# Editing a minibinder against NirD

The target is the nitrite reductase small subunit NirD, from Gammaproteobacteria.

Target sequence: MKARTRWDAVCSVADLVPDSGIAVWTEDGPVAVFYLPDRLPALFAISHTDPFSGSNVLARGITGDLKGEPVVASPLYKQHFSLRSGQCLEDETVQVKVYPVLLDDDQIRLEIPVAQAAVAA

Starting binder sequence: QKILFVYWKTEEQKEKFYEDLYKNPEFRKIAEKNYKYFSPLEKEFLDKFFETDFKSLEEAKEFYEEFRKR

In silico complex, binder last:
Amino acid sequence: MKARTRWDAVCSVADLVPDSGIAVWTEDGPVAVFYLPDRLPALFAISHTDPFSGSNVLARGITGDLKGEPVVASPLYKQHFSLRSGQCLEDETVQVKVYPVLLDDDQIRLEIPVAQAAVAA
Amino acid sequence: QKILFVYWKTEEQKEKFYEDLYKNPEFRKIAEKNYKYFSPLEKEFLDKFFETDFKSLEEAKEFYEEFRKR
Repeated sequence: MKARTRWDAVCSVADLVPDSGIAVWTEDGPVAVFYLPDRLPALFAISHTDPFSGSNVLARGITGDLKGEPVVASPLYKQHFSLRSGQCLEDETVQVKVYPVLLDDDQIRLEIPVAQAAVAA
Repeated sequence: QKILFVYWKTEEQKEKFYEDLYKNPEFRKIAEKNYKYFSPLEKEFLDKFFETDFKSLEEAKEFYEEFRKR
């Protein structure tokens, strides 16, 4: 089944913090948007929710580079999540949701899933 | 849908991005419209990418990947 999506504006370029994340709210829940100006692409978006604690904290994590991979370390339990894939580096069974992100004029947009009418029996 | 410098989740999305980067004229329009807001590395990539007359999709992919590794 092909998921429907749309590109929602969630913040402006002025809200970005170099080498850091910010939290934004979407229909799909809270999302952490990271701005890493020395990378191509420079913007990454993952779920803001730490899957180990259930707390909405990942935007406040410390960003880094592990063997060329852009990562964020959770401020609570210090697991590292790839900003590209969402993969937890310490536990291969755990992955956070990744959102495509783009710059449109001075707005940051995320590709957000759109709930389609459920065809419930 | 105006997609430039998007992180992709799947190999299919990655291949679609390379195809769009190489042959979709909307990518150039997006780059021109938003140029002042891109990072310094993104600006450098765009300047060199649109100066280059790539012979194939594979050549364009290699150029992007070499820049991304910097």

All structures and binding outcomes here are computed predictions, not measurements.

## Trial 1

What happens when the binder takes leucine in place of Val6, glutamate in place of Lys33, lysine in place of Tyr37 and proline in place of Thr52? Predicted binding is weaker, and the starting design remains the running best. The variant cannot be placed reliably on the target. Tyr37 originally rests against the target's Val13, Leu103, Asp105 and Asp106, and Lys33 against Asp105, so losing the ring or bringing acid near acid may hurt.

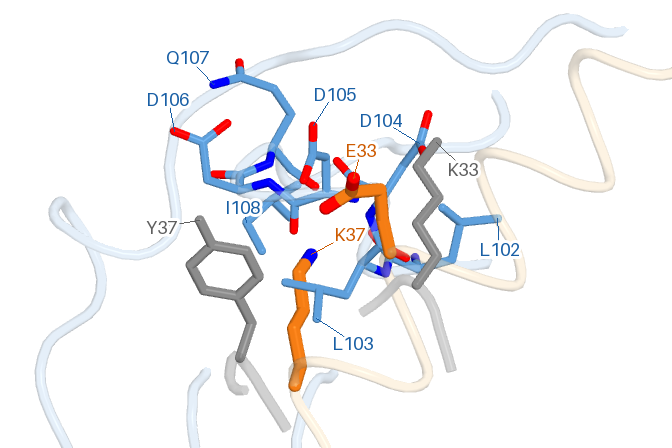
Lysine in place of Tyr37 and glutamate in place of Lys33, overlaid on the earlier pose near target Leu103 and Asp105, with old side chains gray, new ones orange and target residues blue. In every panel, a dashed line is a polar contact in that particular model; the text goes by what most predictions agree on, which may be fewer bonds.

## Trial 2

What about isoleucine in place of Leu4 and alanine in place of Lys33? Predicted affinity falls, and the pose is uncertain. Leu4 only grazes the target's Leu102, so suspicion rests more on removing a positive charge beside the target's Asp105.

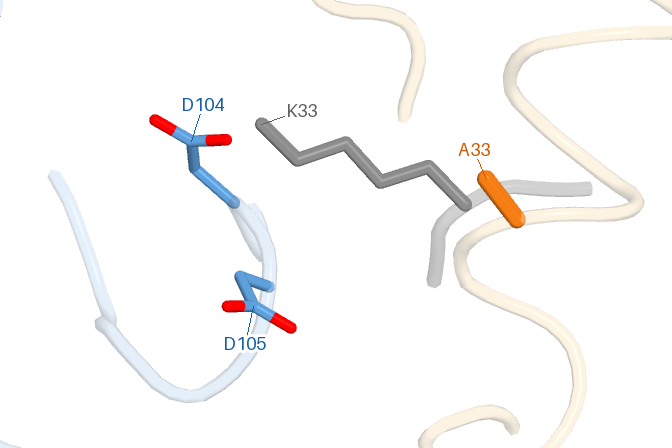
Alanine in place of Lys33, near target Asp104 and Asp105.

## Trial 3

How does the binder fare with alanine in place of Val6, glutamine in place of Lys9 and asparagine in place of Arg68? Predicted binding is about the same, so the edits are dropped. Ala6 gives up packing against the target's Pro100, while Gln9 and Asn68 hydrogen-bond to the target backbone at Val98 and Leu40, respectively. These effects may cancel.

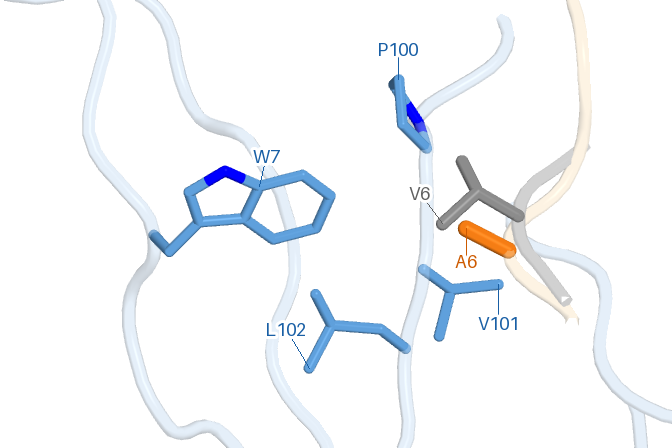
Alanine in place of Val6, near target Pro100, Val101 and Leu102.

## Trial 4

What follows from phenylalanine in place of Gln1, valine in place of Ile3 and tyrosine in place of Asn34? A predicted loss, with no dependable pose. In the running best, Ile3 touches the target's Trp7 and Asn34 hydrogen-bonds to the target backbone at Asp105, a bond that bulky tyrosine may not reproduce.

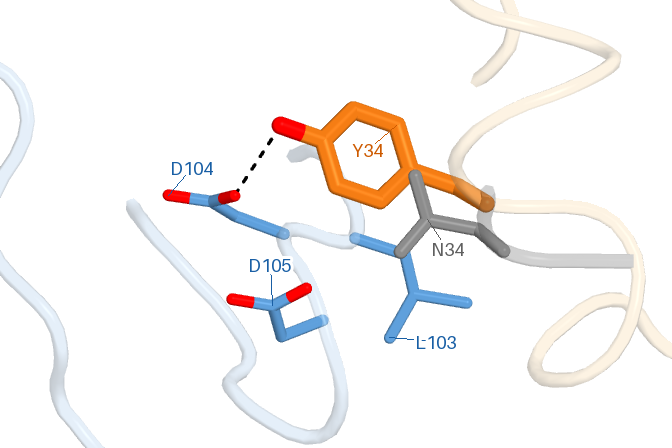
Tyrosine in place of Asn34, near target Leu103, Asp104 and Asp105.

## Trial 5

And methionine in place of Lys9, tyrosine in place of Phe38, arginine in place of Leu41 and glutamine in place of Arg68? Predicted binding is stronger, and this becomes the running best. Arg41 lies against the target's Asp38 and Arg39, and its backbone hydrogen-bonds to that of Pro37. Gln68 bonds to the target backbone at Leu40 and removes a positive charge near the target's Arg84. Tyr38 stays on target Leu103, while Met9 leaves the interface. Better charge matching is plausible, though no edit is isolated.

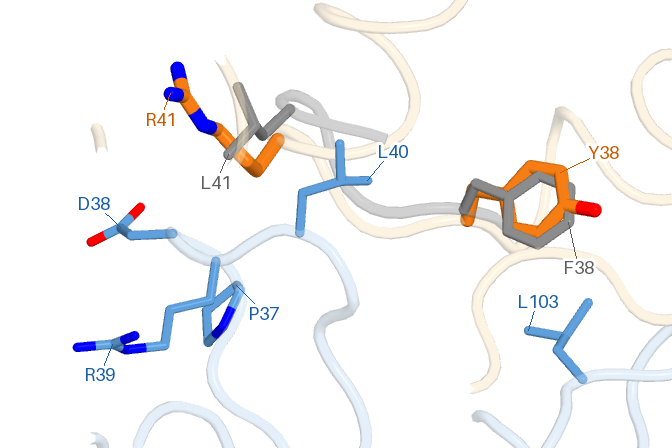
Arginine in place of Leu41 and tyrosine in place of Phe38, with target Pro37, Asp38, Arg39 and Leu103.

## Trial 6

What do leucine in place of Ile3 and proline in place of Trp8 do? Predicted affinity rises, and both are kept. Leu3 reaches the target's Trp7 and Leu102, whereas Ile3 by now lacks steady contact. Pro8 lets go of the target's Arg84 and Ser85 but holds Val98 and Pro100, and may stiffen the binder's loop.

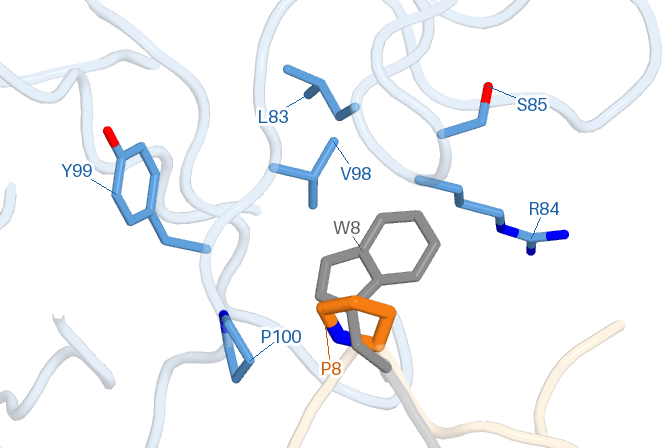
Proline in place of Trp8, near target Arg84, Ser85, Val98 and Pro100.

## Trial 7

Where do isoleucine in place of Leu3, lysine in place of Tyr37 and glutamine in place of Glu42 lead? To a large predicted loss, without a trustworthy pose. The edits undo Leu3, remove the Tyr37 ring again and neutralize Glu42, which packs against the target's Leu40 and hydrogen-bonds to its Ala42 backbone. Any could contribute.

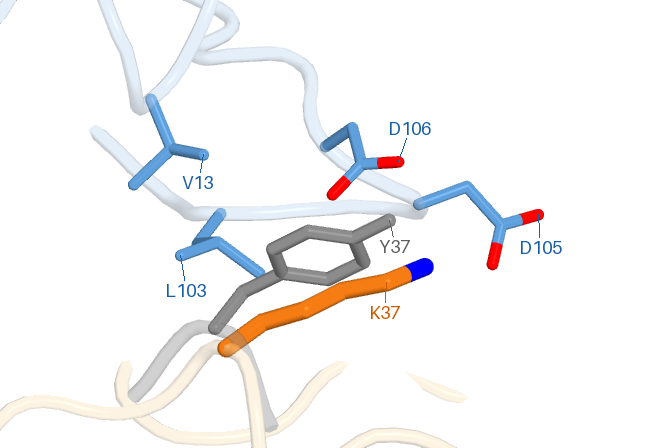
Lysine in place of Tyr37, near target Val13, Leu103, Asp105 and Asp106.

## Trial 8

What comes of tyrosine in place of Phe5, glutamate in place of Asn34, leucine in place of Arg41 and methionine in place of Gln68? Predicted binding is far weaker, and the binder's placement is unclear. Glu34 may be repelled by the target's Asp105, and methionine lacks the amide with which Gln68 bonds to the target backbone at Leu40.

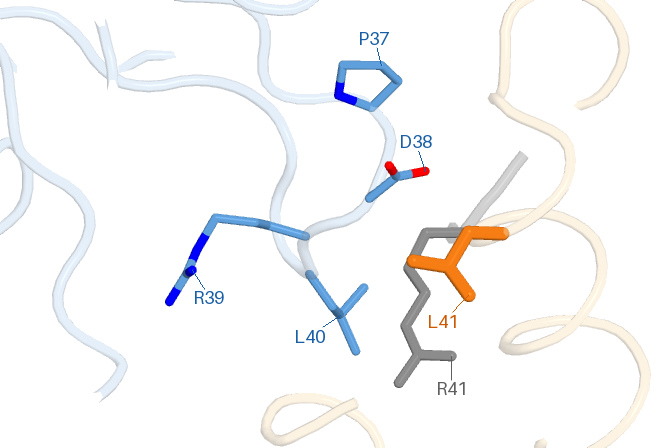
Leucine in place of Arg41, overlaid on the earlier pose near target Asp38 and Arg39.

## Trial 9

How about threonine in place of Ser39, glutamate in place of Arg41, tyrosine in place of Phe45 and lysine in place of Leu57? Predicted affinity falls sharply, leaving no reliable pose. Glu41 would bring negative charge to the target's Asp38, and Tyr45 a hydroxyl to its nonpolar Leu40. The hydrogen bond from Ser39 to the target's Pro37 backbone may also suffer.

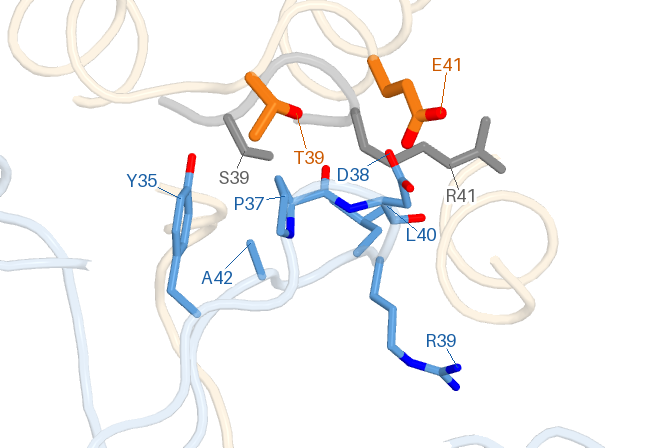
Threonine in place of Ser39 and glutamate in place of Arg41, overlaid on the earlier pose near target Tyr35, Pro37 and Asp38.

## Trial 10

What changes with leucine in place of Val6, leucine in place of Phe63 and phenylalanine in place of Arg70? This is expected to be a stronger binder, and all the edits carry forward. The longer Leu6 keeps the target's Trp7 and Leu102 and adds Pro100. Phe70 meets the target's Arg39 and Asp65, where Arg70 has no lasting contact, and position 63 stays off the interface. The added packing probably helps.

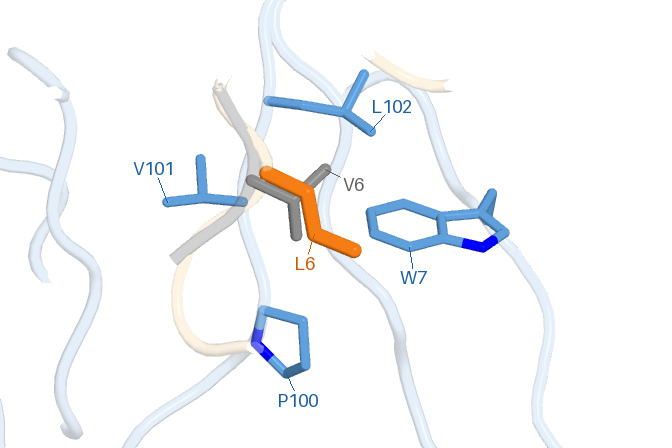
Leucine in place of Val6, among target Trp7, Pro100 and Leu102.

## Trial 11

What is the effect of threonine in place of Ser39, arginine in place of Gln68 and glutamine in place of Phe70? A large predicted loss. Thr39 still touches the target's Tyr35 and Pro37, but it and Arg41 both lose their hydrogen bonds to the Pro37 backbone, perhaps crowded by the extra methyl. Arg68 puts like charge back near the target's Arg84, and Gln70 disengages.

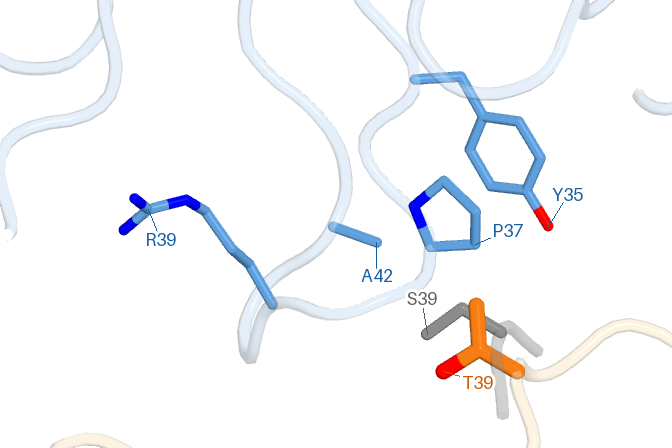
Threonine in place of Ser39, near target Tyr35 and Pro37.

## Trial 12

What about leucine in place of Ile30 and valine in place of Ala60? Predicted affinity is essentially unchanged, and the running best stands. These are conservative edits in helices, with no steady target contact before or after.

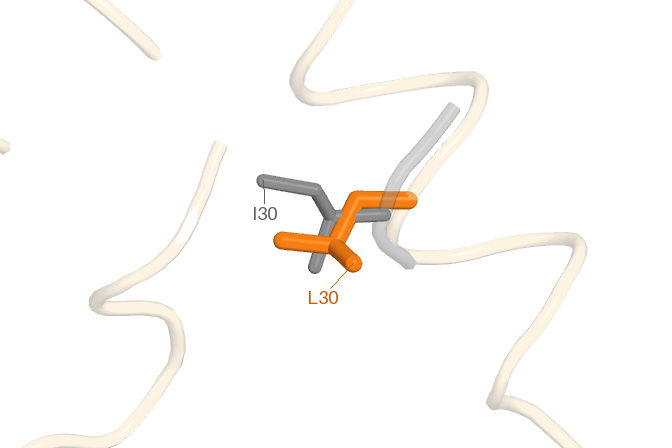
Leucine in place of Ile30, with no target residue near enough to draw.

## Trial 13

How does the binder take glutamine in place of Ser39, lysine in place of Arg41 and arginine in place of both Tyr64 and Gln68? Predicted binding is much weaker, with no convincing pose. Tyr64 and Gln68 lie against the target's Leu40, which probably suits added charges poorly, and glutamine may be too long for the spot Ser39 occupies beside target Pro37.

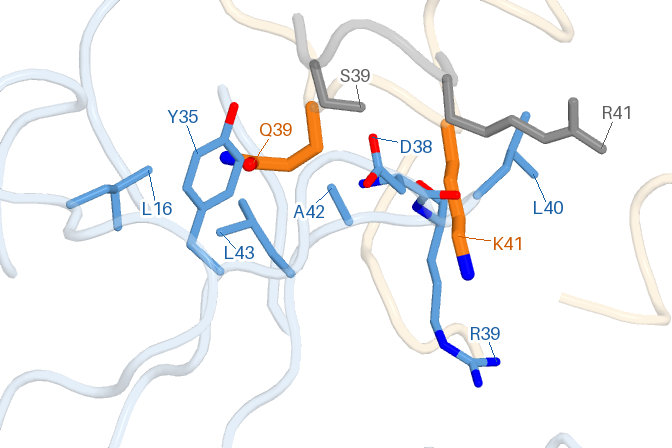
Glutamine in place of Ser39 and lysine in place of Arg41, overlaid on the earlier pose near target Tyr35, Asp38 and Leu40.

## Trial 14

What happens with tryptophan in place of Pro8, leucine in place of Arg41 and arginine in place of Phe70? Predicted affinity falls with these starting residues restored. Position 8 shifts from the target's Val98 and Pro100 to its Pro41, Phe44 and Arg84, and the binder's Phe5 and Leu6 lose packing, suggesting a displaced loop. Leu41 keeps its neighbors but loses the backbone bond to target Pro37, and Arg70 merely brushes target Asp38.

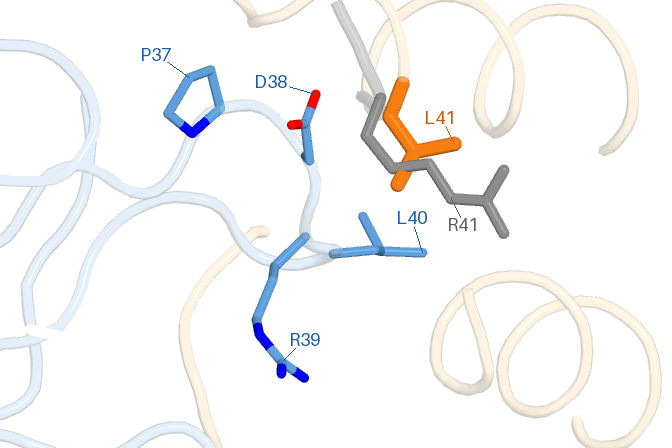
Leucine in place of Arg41, beside target Pro37, Asp38, Arg39 and Leu40.

## Trial 15

And serine in place of Gln1, leucine in place of Pro8 and isoleucine in place of Glu42? This is expected to be a far weaker binder, and its pose is unresolved. Isoleucine's side chain cannot hydrogen-bond to the target's Ala42 backbone as Glu42 does, and losing Pro8 may loosen the loop over the target's Val98 and Pro100.

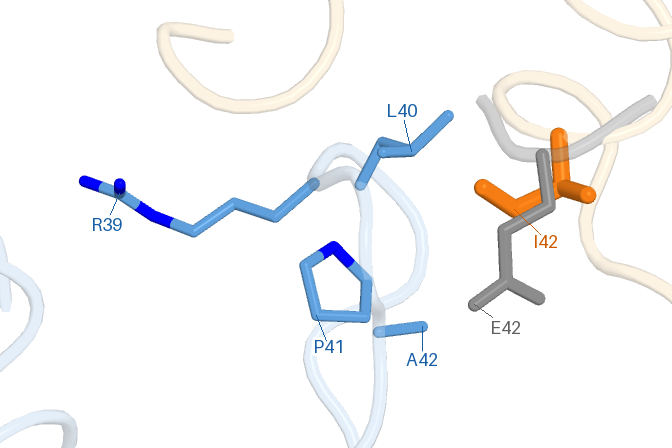
Isoleucine in place of Glu42, overlaid on the earlier pose near target Leu40 and Ala42.

## Trial 16

What results from tryptophan in place of Phe5, lysine in place of Glu42, methionine in place of Phe45 and asparagine in place of Phe70? Predicted affinity falls steeply, and no clear pose emerges. Phe5, Glu42 and Phe45 all surround the target's Leu40, so reshaping them together while reversing a charge probably disrupts that pocket.

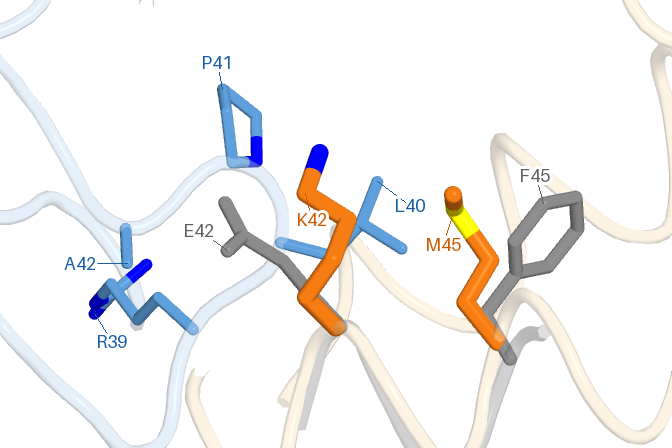
Lysine in place of Glu42 and methionine in place of Phe45, overlaid on the earlier pose near target Leu40 and Ala42.

## Trial 17

Where do methionine in place of Leu3, arginine in place of Tyr37 and phenylalanine in place of Arg41 leave the design? With weaker predicted binding. Met3 and Phe41 preserve their predecessors' contacts. Arg37 forms a salt bridge with the target's Asp106 but loses its Val13, and the binder's Pro40 and Phe70 also lose packing. The bridge apparently does not compensate.

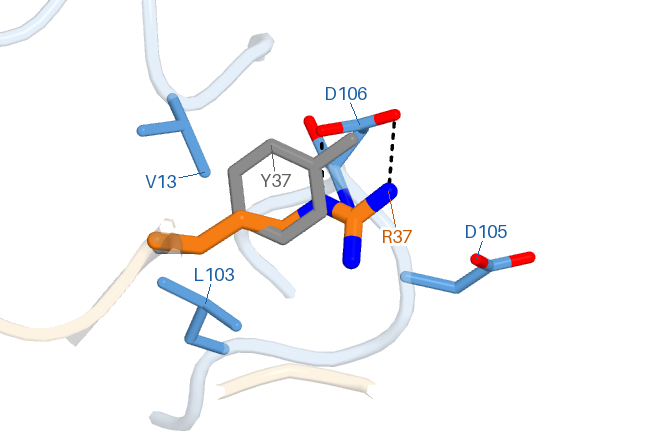
Arginine in place of Tyr37, near target Val13 and Asp106.

## Trial 18

What do leucine in place of Ala31 and lysine in place of both Leu57 and Glu66 bring? A predicted gain, and a new running best. None of these positions steadily touches the target before or after, so their contacts do not explain it. Elsewhere, the binder's Lys2 gains a salt bridge to target Asp105 and its Tyr7 a hydrogen bond to target Arg84, while some packing is lost. The effect may be indirect.

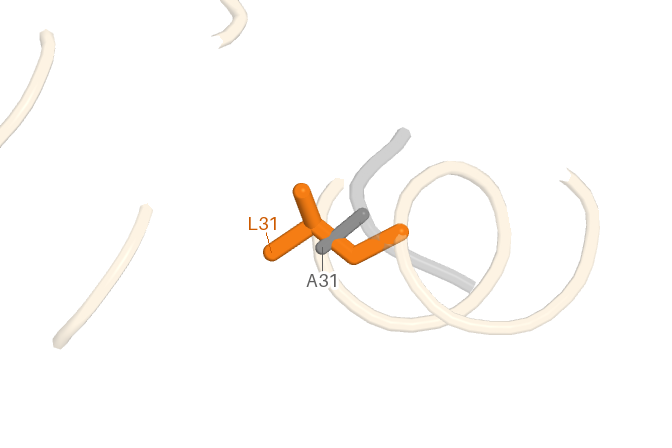
Leucine in place of Ala31, with no target residue near enough to draw.

## Trial 19

What happens with arginine in place of Lys2, proline in place of Leu4, asparagine in place of Asp20 and arginine in place of Phe70? Predicted binding holds about level, and the edits are not kept. Arg2 retains a salt bridge to the target's Asp104 but not Asp105. Arg70 abandons the target's Pro41, Phe44 and Arg84, where Phe70 now sits. Renewed contacts from the binder's Leu3 to target Leu102, and from Gln68 to the target's Leu40 backbone, may offset this.

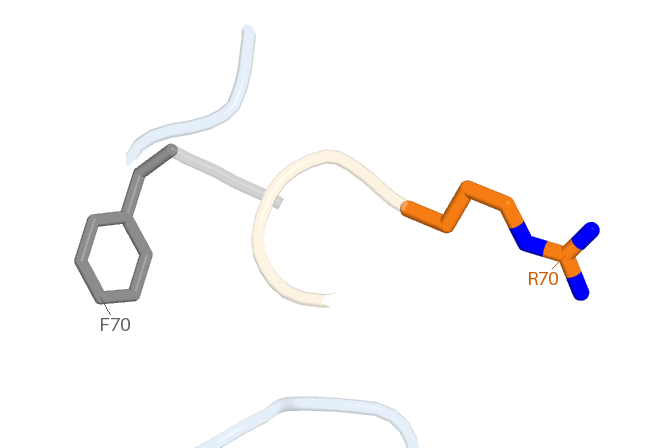
Arginine in place of Phe70, with the old binder overlaid on the new pose and no target residue near enough to draw.

## What NirD wants from a binder

The overall best design, from trial 18, combines the edits of trials 5, 6, 10 and 18, and its predicted binding is far stronger than the starting design's.

Final binder sequence: QKLLFLYPMTEEQKEKFYEDLYKNPEFRKILEKNYKYYSPREKEFLDKFFETDFKSKEEAKELYEKFQKF

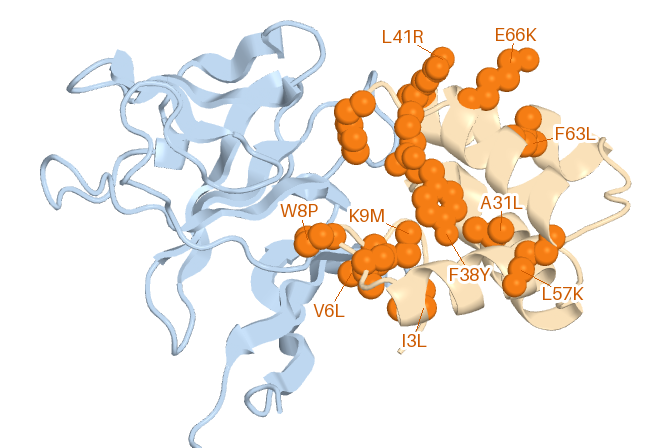
The final complex, with the target pale blue, the binder pale orange and side chains that differ from the start as orange spheres.

The predictions favor enclosing the target's Leu40 with the binder's aromatic Phe5, Phe45 and Tyr64, alongside a neutral amide at 68. Nearby, they favor glutamate at 42 for the target's Ala42 backbone, a small serine at 39 beside its Pro37, and arginine at 41 beside its Asp38.

Along the binder's first loop, they favor leucine at 6 and proline at 8 against the nonpolar surface around target Pro100, with Tyr7 reaching target Phe44 and Arg84. The target's acidic stretch from Asp104 to Asp106 is met by a positive residue at binder position 2, asparagine at 34 and tyrosine at 37. Phenylalanine at 70 adds packing but appears replaceable.

Designs fare worse in the predictions when they put acids beside the target's aspartates, return arginine to position 68, or replace the binder's Pro8, Tyr37, Ser39 or Glu42. Because every trial combines edits, each of these preferences remains an inference.